Target, SitI3 family protein from Nostocales: MALSYGLELETDLSPKQVLQILAQKLDLKWQQETLHGSGVMINSHIEDADDQLLFAEKFAYQPSVLVGFRVNPNQDFEQGMRTMIRSCMDLLTQIKGNAVLLFNYETLVFQRINHELIFNQEMCEPWIQAEMTNLNLPYKLQSLVSPFL
Starting design, an antibody Fv (VH, then VL): VH: DVQLQESGPSLVKPSQTLSLTCSVTGDSKSIVEWSWIRKFPGNRLEYMGYVDDYGWTFYNPSLKSRISITRDTSKNQYYLDLNSVTTEDTATYYCANTLFYYWGQGTLVTVSA VL: DIVLTQSPATLSVTPGNSVSLSCRASQSAGLLLHWYQQKSHESPRLLIKAVSYRLSGIPSRFSGSGSGTDFTLSINSVETEDFGMYFCQQMKGALMTFGGGTKLEIK

Co-folded model of the target and the binder:
Amino acid sequence: MALSYGLELETDLSPKQVLQILAQKLDLKWQQETLHGSGVMINSHIEDADDQLLFAEKFAYQPSVLVGFRVNPNQDFEQGMRTMIRSCMDLLTQIKGNAVLLFNYETLVFQRINHELIFNQEMCEPWIQAEMTNLNLPYKLQSLVSPFL
Amino acid sequence: DVQLQESGPSLVKPSQTLSLTCSVTGDSKSIVEWSWIRKFPGNRLEYMGYVDDYGWTFYNPSLKSRISITRDTSKNQYYLDLNSVTTEDTATYYCANTLFYYWGQGTLVTVSA
Amino acid sequence: DIVLTQSPATLSVTPGNSVSLSCRASQSAGLLLHWYQQKSHESPRLLIKAVSYRLSGIPSRFSGSGSGTDFTLSINSVETEDFGMYFCQQMKGALMTFGGGTKLEIK
Repeated sequence: MALSYGLELETDLSPKQVLQILAQKLDLKWQQETLHGSGVMINSHIEDADDQLLFAEKFAYQPSVLVGFRVNPNQDFEQGMRTMIRSCMDLLTQIKGNAVLLFNYETLVFQRINHELIFNQEMCEPWIQAEMTNLNLPYKLQSLVSPFL
Repeated sequence: DVQLQESGPSLVKPSQTLSLTCSVTGDSKSIVEWSWIRKFPGNRLEYMGYVDDYGWTFYNPSLKSRISITRDTSKNQYYLDLNSVTTEDTATYYCANTLFYYWGQGTLVTVSA
Repeated sequence: DIVLTQSPATLSVTPGNSVSLSCRASQSAGLLLHWYQQKSHESPRLLIKAVSYRLSGIPSRFSGSGSGTDFTLSINSVETEDFGMYFCQQMKGALMTFGGGTKLEIK
């Protein structure tokens, strides 16, 4: 199974600064340029210019930083998935620009456009809804089109 | 375009190791996970596992510790090793990218004394 | 593991008629339910991704629908080249699994 999630952030922060936000608030450990948690590995990169243009066309913003999550299917899978969602929400609380989370870079999980956080209804499992309730974060559920499919 | 092709023996004896190679040609820079799938007589498909660019593997629990999937990025090749085969391992073996947009043509491996 | 149950196992149809193939999941698959066609001596071919997203080059007579645990592949006005095996597949669980298949054959 491909268990990669990509968070496409609009921000003036560097990839390292974005990861430093996560390292301050979550039980994550540095290994070179990556963060490692139970069941998850997190990296970050400057967004590729071609992909910035694709997002401008499909979402009307240009992401500057890509945060990649690789979830381990063999060990601590459920904890890795929860850490991925919590990491996304922590970043969205501290970074105010537009953002999109894609599963395998093609299936839309959520978007925050113009400060409105919308989860794709068919991708928003009950455990995600429970996490959002525990974090006391407002969001909407709607069926969203995945424009890269 | 990406092209995948399986190669290896078509006949393997019981208790031996089945070893197959997936050779990838074309523009594969966007593909990060490489999978093996097999189709048994009777048309049942079974996902076997993958290897990714970070060196992580996933193996179907039904194959337990018999399976190994490895890569050689310098040759753009991916390998399946299945140990201690029995006649129940007779199948057509496919390599694919893990999102399944690209498949090899398949290779029939018969396990027989 | 998420078990996918396809029905019927065999579906006999006269070309020109429309059919529906069922896939039922033991747990919700969300959007992560895909459909494949496999003709004799060929590799599986991805038809529909994420329940309803038809791949480029797939005829419009193929469509997918469903949600949660119940999914359907529809073929409007079956053509002779459509006969073969059809598989559903899920990618939500840690182990990807396939349904047992439906054989579409000429009546």

Residues are numbered sequentially along each chain shown. HC and LC mark the binder's heavy and light chains; a residue without either label is the target's. Everything here, structures and binding outcomes alike, was computed, and nothing was measured in a lab.

The site was a mixed surface. Its N-terminal end (M1, A2) lay in the middle, flanked by M41, R70 and the N72-P73-N74 loop on one side and by F103, E106, T107, E122, M123 and E125 on the other, with S146 and F148 near the edge. That meant greasy patches broken up by one key positive charge, R70, and several negative ones. In the starting model HC E33 and D52 formed salt bridges with R70, and HC W56 lay across M41, R70, V71 and N72. LC K49 paired with E106, LC K92 paired with E125, and LC L31 and L32 covered F103, T107 and M123.

The first variant carried three swaps in CDR-L3: LC M91→T, LC K92→R and LC A94→P. M91 had brushed M1, A2 and N104, K92 held its salt bridge with E125, and A94 only grazed M1. Predicted affinity was essentially unchanged, so the incumbent stayed. T91 rested on M1, R92 kept the salt bridge, and P94 made only light contact with M1 and P73. The shared positive charge of K and R probably explains why position 92 took the swap quietly.

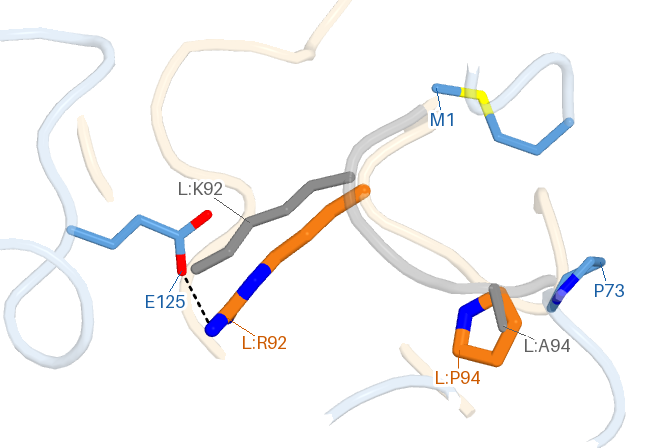
LC A94→P and K92→R near M1, P73 and E125, with the old side chains in gray, the new ones in orange and the target's residues in blue. Throughout, dashed lines are the polar contacts of just the one model drawn; only those that persist from model to model count as bonds in the text.

Next came HC Y54→V, HC F58→L and LC L32→Y. Y54 had covered M41, F58 sat against P73, and L32 lay on F103 and M123. This variant ranked level with the incumbent, which was kept. V54 lost M41 and merely skimmed R70, while L58 touched P73 and N74. LC Y32 held F103 and M123 and added an H-bond to Y5. In the same model HC D53 replaced HC E33 as a salt-bridge partner for R70. The smaller V54 may have cost something that the larger, more polar Y32 repaid, but the swaps can't be separated.

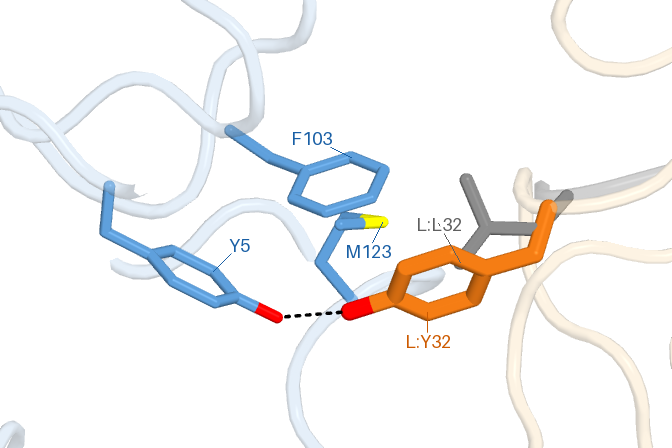
LC L32→Y beside Y5, F103 and M123.

The following variant combined HC T98→G, LC V51→I and LC A94→P. T98 had sat against M1 and A2, V51 had no lasting contact with the target, and A94 just grazed M1. It ranked better, and all three swaps went into a new incumbent. G98 kept only a light touch on M1, and I51 still met nothing. P94 now lay against P73 and F77, a nonpolar match that may have helped, though the same swap gave no gain in the first variant. HC E33 let go of R70 and its side chain H-bonded to the backbone of M1 as well as A2, while HC D53 took up a salt bridge with R70.

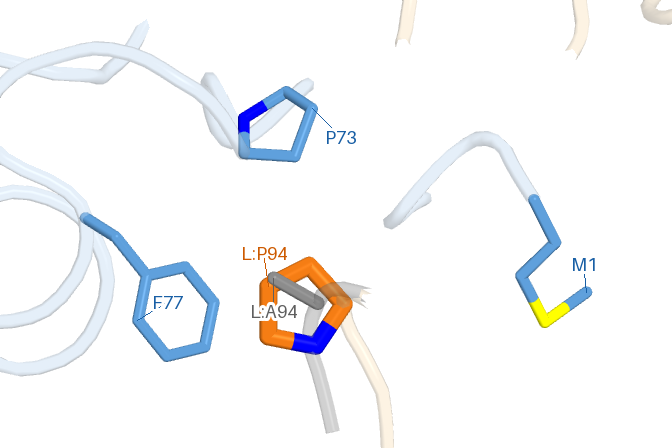
LC A94→P near M1, P73 and F77.

Then two neighbors in CDR-H1 changed: HC V32→I and HC E33→D. V32 had grazed R70; E33 touched M1 and A2 and H-bonded to the backbone of both. Predicted affinity increased, and both swaps were carried forward. D33 stayed against M1 and A2 but kept only the H-bond to A2's backbone. I32 lightly met A2, S4 and R70, and HC L99 gained M1. D33 is shorter with the same charge, which may suit the close quarters by M1 and A2, but the contacts alone don't account for the gain.

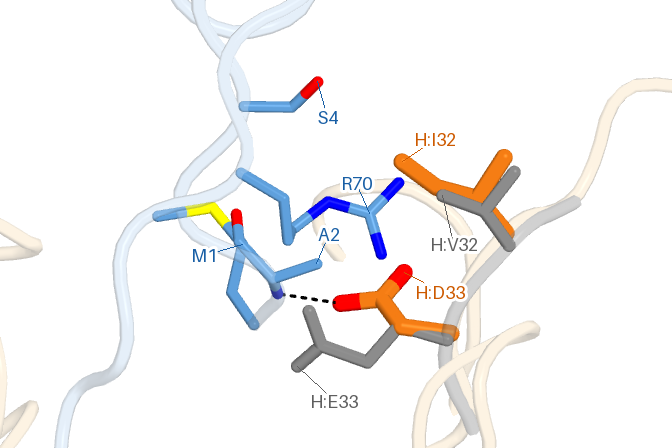
HC E33→D and V32→I around M1, A2, S4 and R70.

A variant with HC F58→T, LC L31→I and LC L32→I followed. F58 sat against P73. L31 touched T107, E122 and M123 and shared a backbone-to-backbone H-bond with E122, and L32 covered F103 and M123. The combination was predicted to destabilize the complex badly, so the incumbent stood. T58 still met P73, and I31 kept its side-chain neighbors but lost the backbone H-bond. I32 exchanged M123 for T107, and LC Y53 came away from S146. T is smaller and more polar than F, so it likely gave P73 poorer cover; how much each swap cost is unknown.

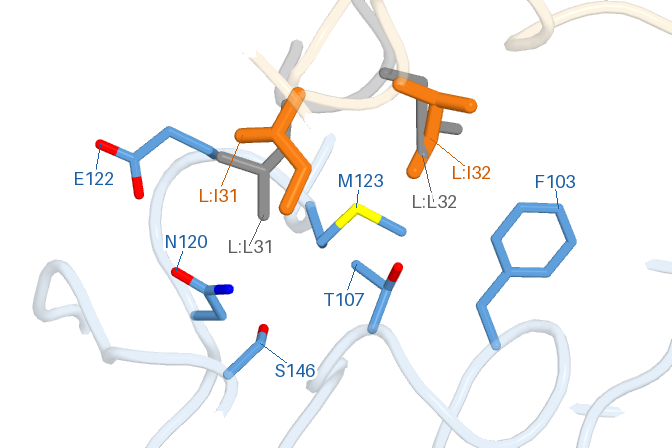
LC L31→I and L32→I among F103, T107, N120, E122, M123 and S146.

LC K92→R came back, this time with LC M96→V. K92 lay along E125 and held its salt bridge, and M96 sat on M1. Predicted affinity held steady, and the incumbent was retained. R92 reproduced both E125 contacts, as expected for a like charge. V96 lost M1, as did HC L99, and HC Y54 dropped an H-bond to N43, with no visible net penalty.

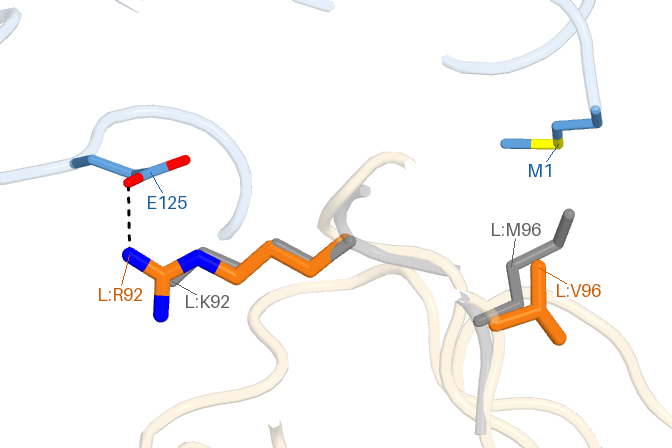
LC K92→R and M96→V near M1 and E125.

LC M96→V also appeared in the next variant, with LC Y53→H and LC K92→F. Y53 had touched S146 and L149 and H-bonded to S146's backbone; K92 and M96 had the roles just described. This one ranked far worse and was dropped. H53 moved to F148, V96 grazed M1, and F92 still lay against E125 but without a salt bridge. On the heavy side, D53 lost its salt bridge with R70, and Y50 and Y54 lost H-bonds to M1's backbone and to N43. An uncharged F can't answer E125's negative charge, a likely part of the drop, though Y53→H may have contributed.

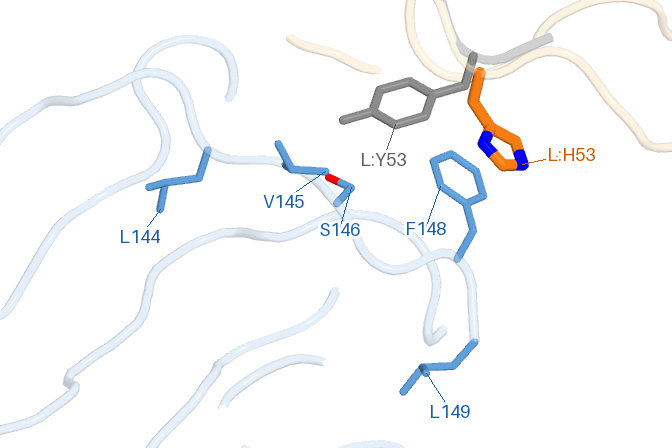
LC Y53→H near L144, V145, S146, F148 and L149.

Another triple followed: HC W56→L, LC L31→Q and LC M91→F. W56 had spanned M41, R70 and N72, L31 had its T107, E122 and M123 contacts plus the backbone H-bond, and M91 sat on M1. The result was a tie, and the incumbent stayed. L56 reached only N72. Q31 kept the backbone H-bond, E122 and M123, and added an H-bond to N120. F91 spread over M1, L3 and F103, and its large aromatic ring may have made up for the smaller side chain at HC 56.

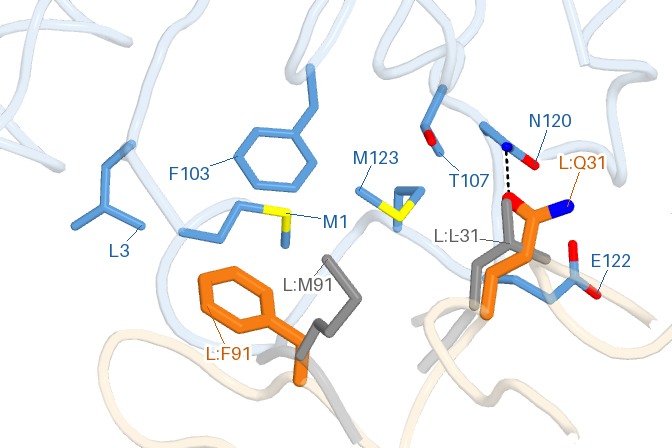
LC L31→Q and M91→F among M1, L3, F103, T107, N120, E122 and M123.

After that came HC I32→T, LC M91→T and LC M96→V. I32 lightly met A2, S4 and R70, while M91 and M96 both sat on M1. Predicted affinity rose, and this variant became the incumbent with all three swaps. T32 only grazed R70, T91 stayed on M1, and V96 just touched it. HC F100 moved onto M1, and LC K49 and A50 met F148, while HC Y50 lost its H-bond to M1's backbone. Three smaller side chains may have let the neighbors resettle, but the contacts give no clear reason for the gain.

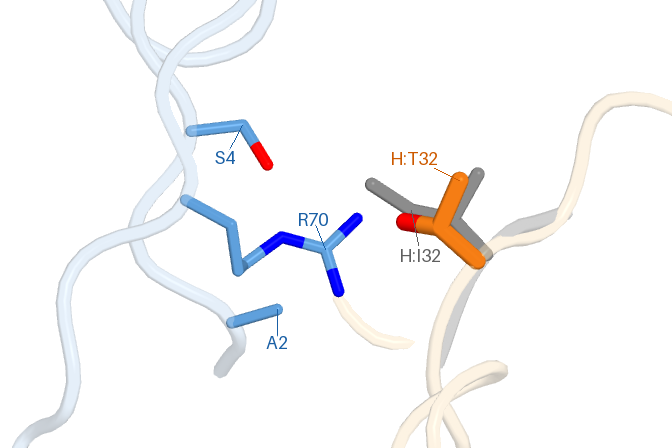
HC I32→T near A2, S4 and R70.

The next pair was HC Y50→L and LC Y53→E. Y50 lay over M1 and A2, and Y53, in the new incumbent, sat on F148. The pair ranked worse, and neither swap was kept. L50 held M1 but lost A2, E53 shifted to L149, and the salt bridge between HC D53 and R70 disappeared. L is smaller than Y and has no aromatic ring, so it probably covered the N-terminal end less well.

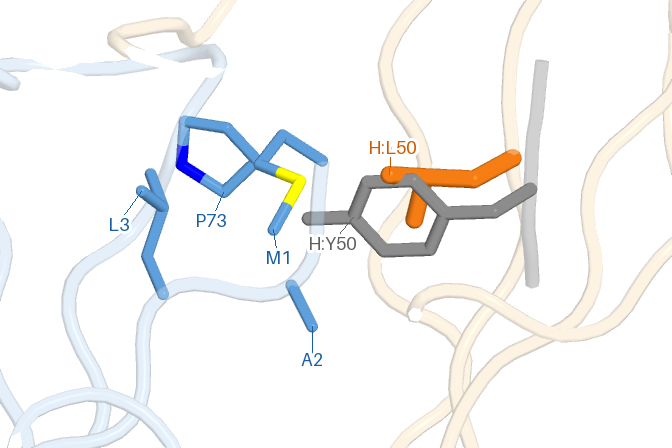
HC Y50→L near M1, A2, L3 and P73.

HC F58→L returned alongside HC L99→I and LC G30→R. F58 sat on P73, L99 touched N104 and E106, and G30 barely met E122. Predicted affinity fell, leaving the incumbent in place. L58 kept P73, and I99 kept N104 but lost E106. R30 reached E122 and E125, while LC K92 lost its close packing with E125. Two positive side chains may have competed for the same acidic patch.

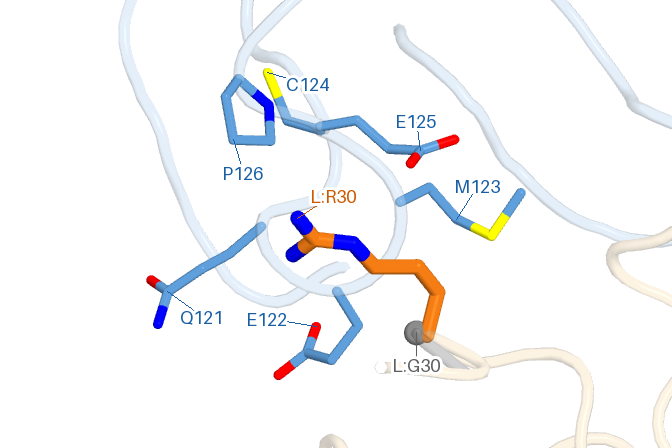
LC G30→R near Q121, E122, M123, C124, E125 and P126.

A further variant had HC Y50→M, HC L99→E and LC T91→V. Y50 covered M1 and A2, L99 touched N104 and E106, and T91 sat on M1. It was predicted to destabilize the complex severely, so nothing carried over. M50 and V91 kept their contacts, but E99 only skimmed N104. HC D33 and F100 came off M1, and HC T57 lost its backbone H-bond to N74. E99 put a negative charge near E106, which is also negative, and repulsion there is a plausible cause.

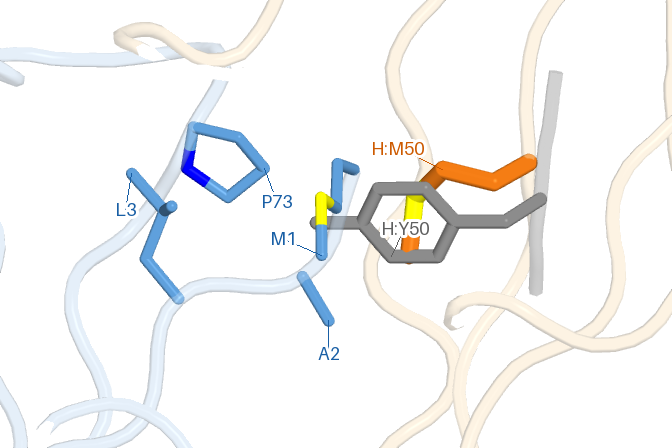
HC Y50→M near M1, A2, L3 and P73.

Three heavy-chain swaps came next: HC Y54→D, HC F58→I and HC G98→I. Y54 covered M41 and R70, F58 sat on P73, and G98 grazed M1. The variant ranked far below the incumbent, which remained. D54 formed a salt bridge with R70 but lost M41, I58 stayed on P73, and I98 pressed on M1 and A2. HC F100 left M1, and LC K49 and A50 left F148. R70 already had HC D52 and D53, so another acid probably added little in return for the lost cover of M41.

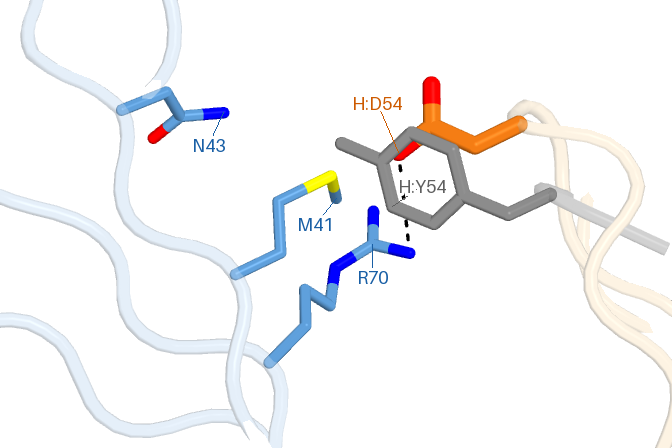
HC Y54→D near M41, N43 and R70.

The two residues numbered 53 then changed together: HC D53→Q and LC Y53→M. HC D53 held a salt bridge with R70, and LC Y53 sat on F148. Predicted affinity barely moved, and the incumbent was kept. HC Q53 H-bonded to R70, and LC M53 settled on L149. Q is uncharged but polar, so it could still engage R70, with HC D52 there to supply charge.

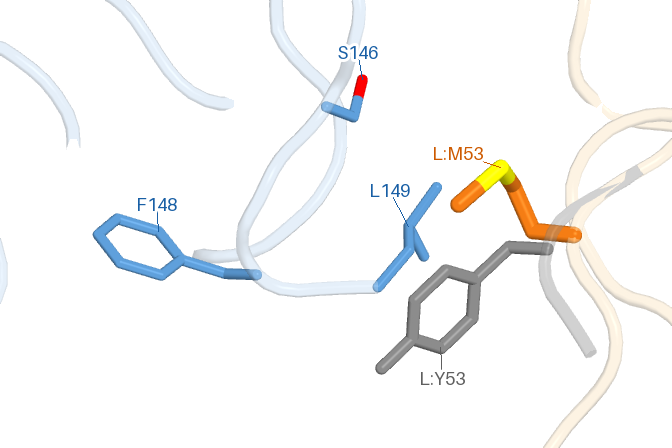
LC Y53→M near S146, F148 and L149.

HC Y50→L reappeared with LC L32→S and LC V96→E. Y50 lay on M1 and A2, L32 on F103 and M123, and V96 just touched M1. Predicted affinity dropped sharply, and the incumbent stood. L50 kept only M1, S32 met nothing on the target, and HC D53 lost its salt bridge with R70. E96 did gain an H-bond to M1's backbone. S is small and polar, a poor replacement for L against F103 and M123, which likely accounts for part of the loss.

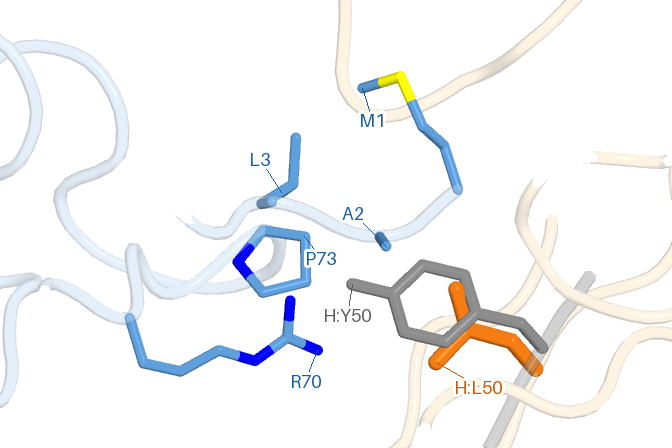
HC Y50→L near M1, A2, L3, R70 and P73.

Then came LC Y53→D with LC P94→R. Y53 sat on F148, and P94 lay against P73 and F77. The variant came out even with the incumbent, which was not replaced. D53 moved to L149, and LC K49 and A50 left F148. R94 stayed on P73 and F77 and added an H-bond to P73's backbone, so its long, polar side chain may have offset what was lost at the edge.

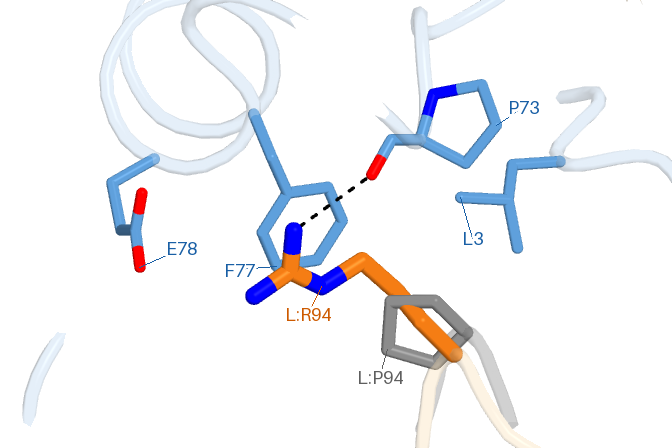
LC P94→R near L3, P73, F77 and E78.

HC D33→T and LC L31→R made up the next variant. D33 touched M1 and A2 and H-bonded to A2's backbone; L31 covered T107, E122 and M123, with its backbone H-bond to E122. It ranked far worse, and the incumbent survived. T33 kept only A2, without the H-bond. R31 kept only E122, and the backbone H-bond was gone. A charged R is a poor stand-in for L beside M123, which may explain some of the loss, but HC D33→T could be equally responsible.

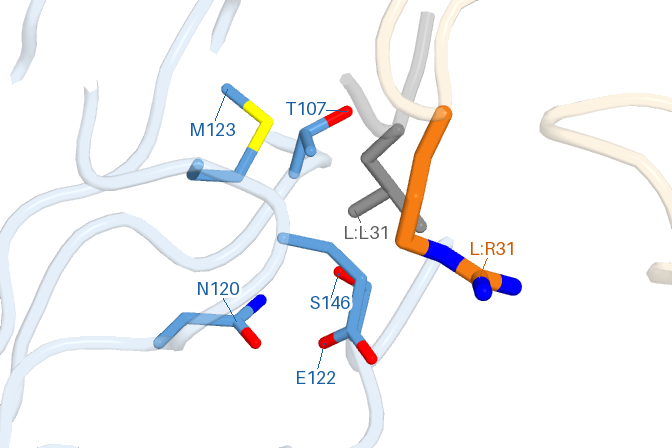
LC L31→R near T107, N120, E122, M123 and S146.

That ended the series, so the incumbent from the HC I32→T, LC M91→T, LC M96→V variant was the overall best, and it ranked far better than the start. It differed from the start by HC V32→T, E33→D and T98→G, and by LC V51→I, M91→T, A94→P and M96→V.
Final design (VH, then VL): VH: DVQLQESGPSLVKPSQTLSLTCSVTGDSKSITDWSWIRKFPGNRLEYMGYVDDYGWTFYNPSLKSRISITRDTSKNQYYLDLNSVTTEDTATYYCANGLFYYWGQGTLVTVSA VL: DIVLTQSPATLSVTPGNSVSLSCRASQSAGLLLHWYQQKSHESPRLLIKAISYRLSGIPSRFSGSGSGTDFTLSINSVETEDFGMYFCQQTKGPLVTFGGGTKLEIK

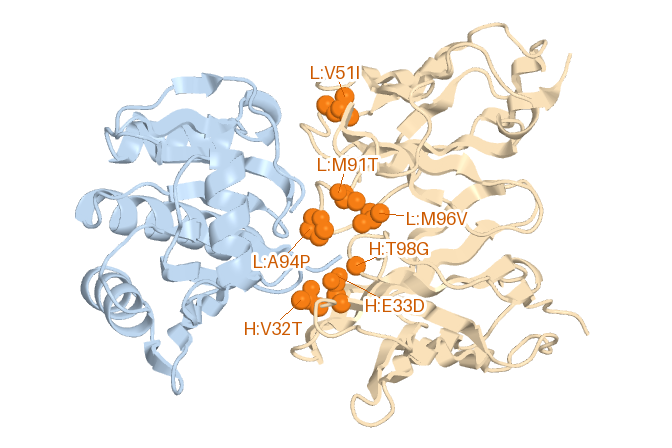
The whole final complex, with the target in pale blue, the binder in pale orange and the side chains that differ from the start as orange spheres.

What did the predictions favor against this target? Most swaps traveled in company, so these are leanings.

Around M1 and A2, they favored a short acid at HC 33, an aromatic Y at HC 50 and a very small residue at HC 98. L or M at HC 50 and I at HC 98 appeared only in variants that lost ground. R70 wanted acids at HC 52 and 53, although Q was tolerated at 53. For M41 and P73, Y at HC 54 and F at HC 58 were the safest choices; V54 and L58 once passed without harm, but L58 also appeared in a losing variant. HC L99 was best left alone, above all not made acidic beside E106.

On the light chain, position 92 needed a positive charge for E125, and K and R served equally well. Position 32 called for a sizable side chain against F103 and M123, with L and Y both acceptable. Position 31 accepted L or Q, both of which kept the backbone H-bond to E122; I and R lost it, in variants that fared badly. P suited position 94, and R was tolerated. Positions 91 and 96 were forgiving, and LC 53 took M or D without a net change.

The things to avoid, then, were uncharged residues facing E125, extra negative charge near E106, and small polar side chains where F103 and M123 need cover.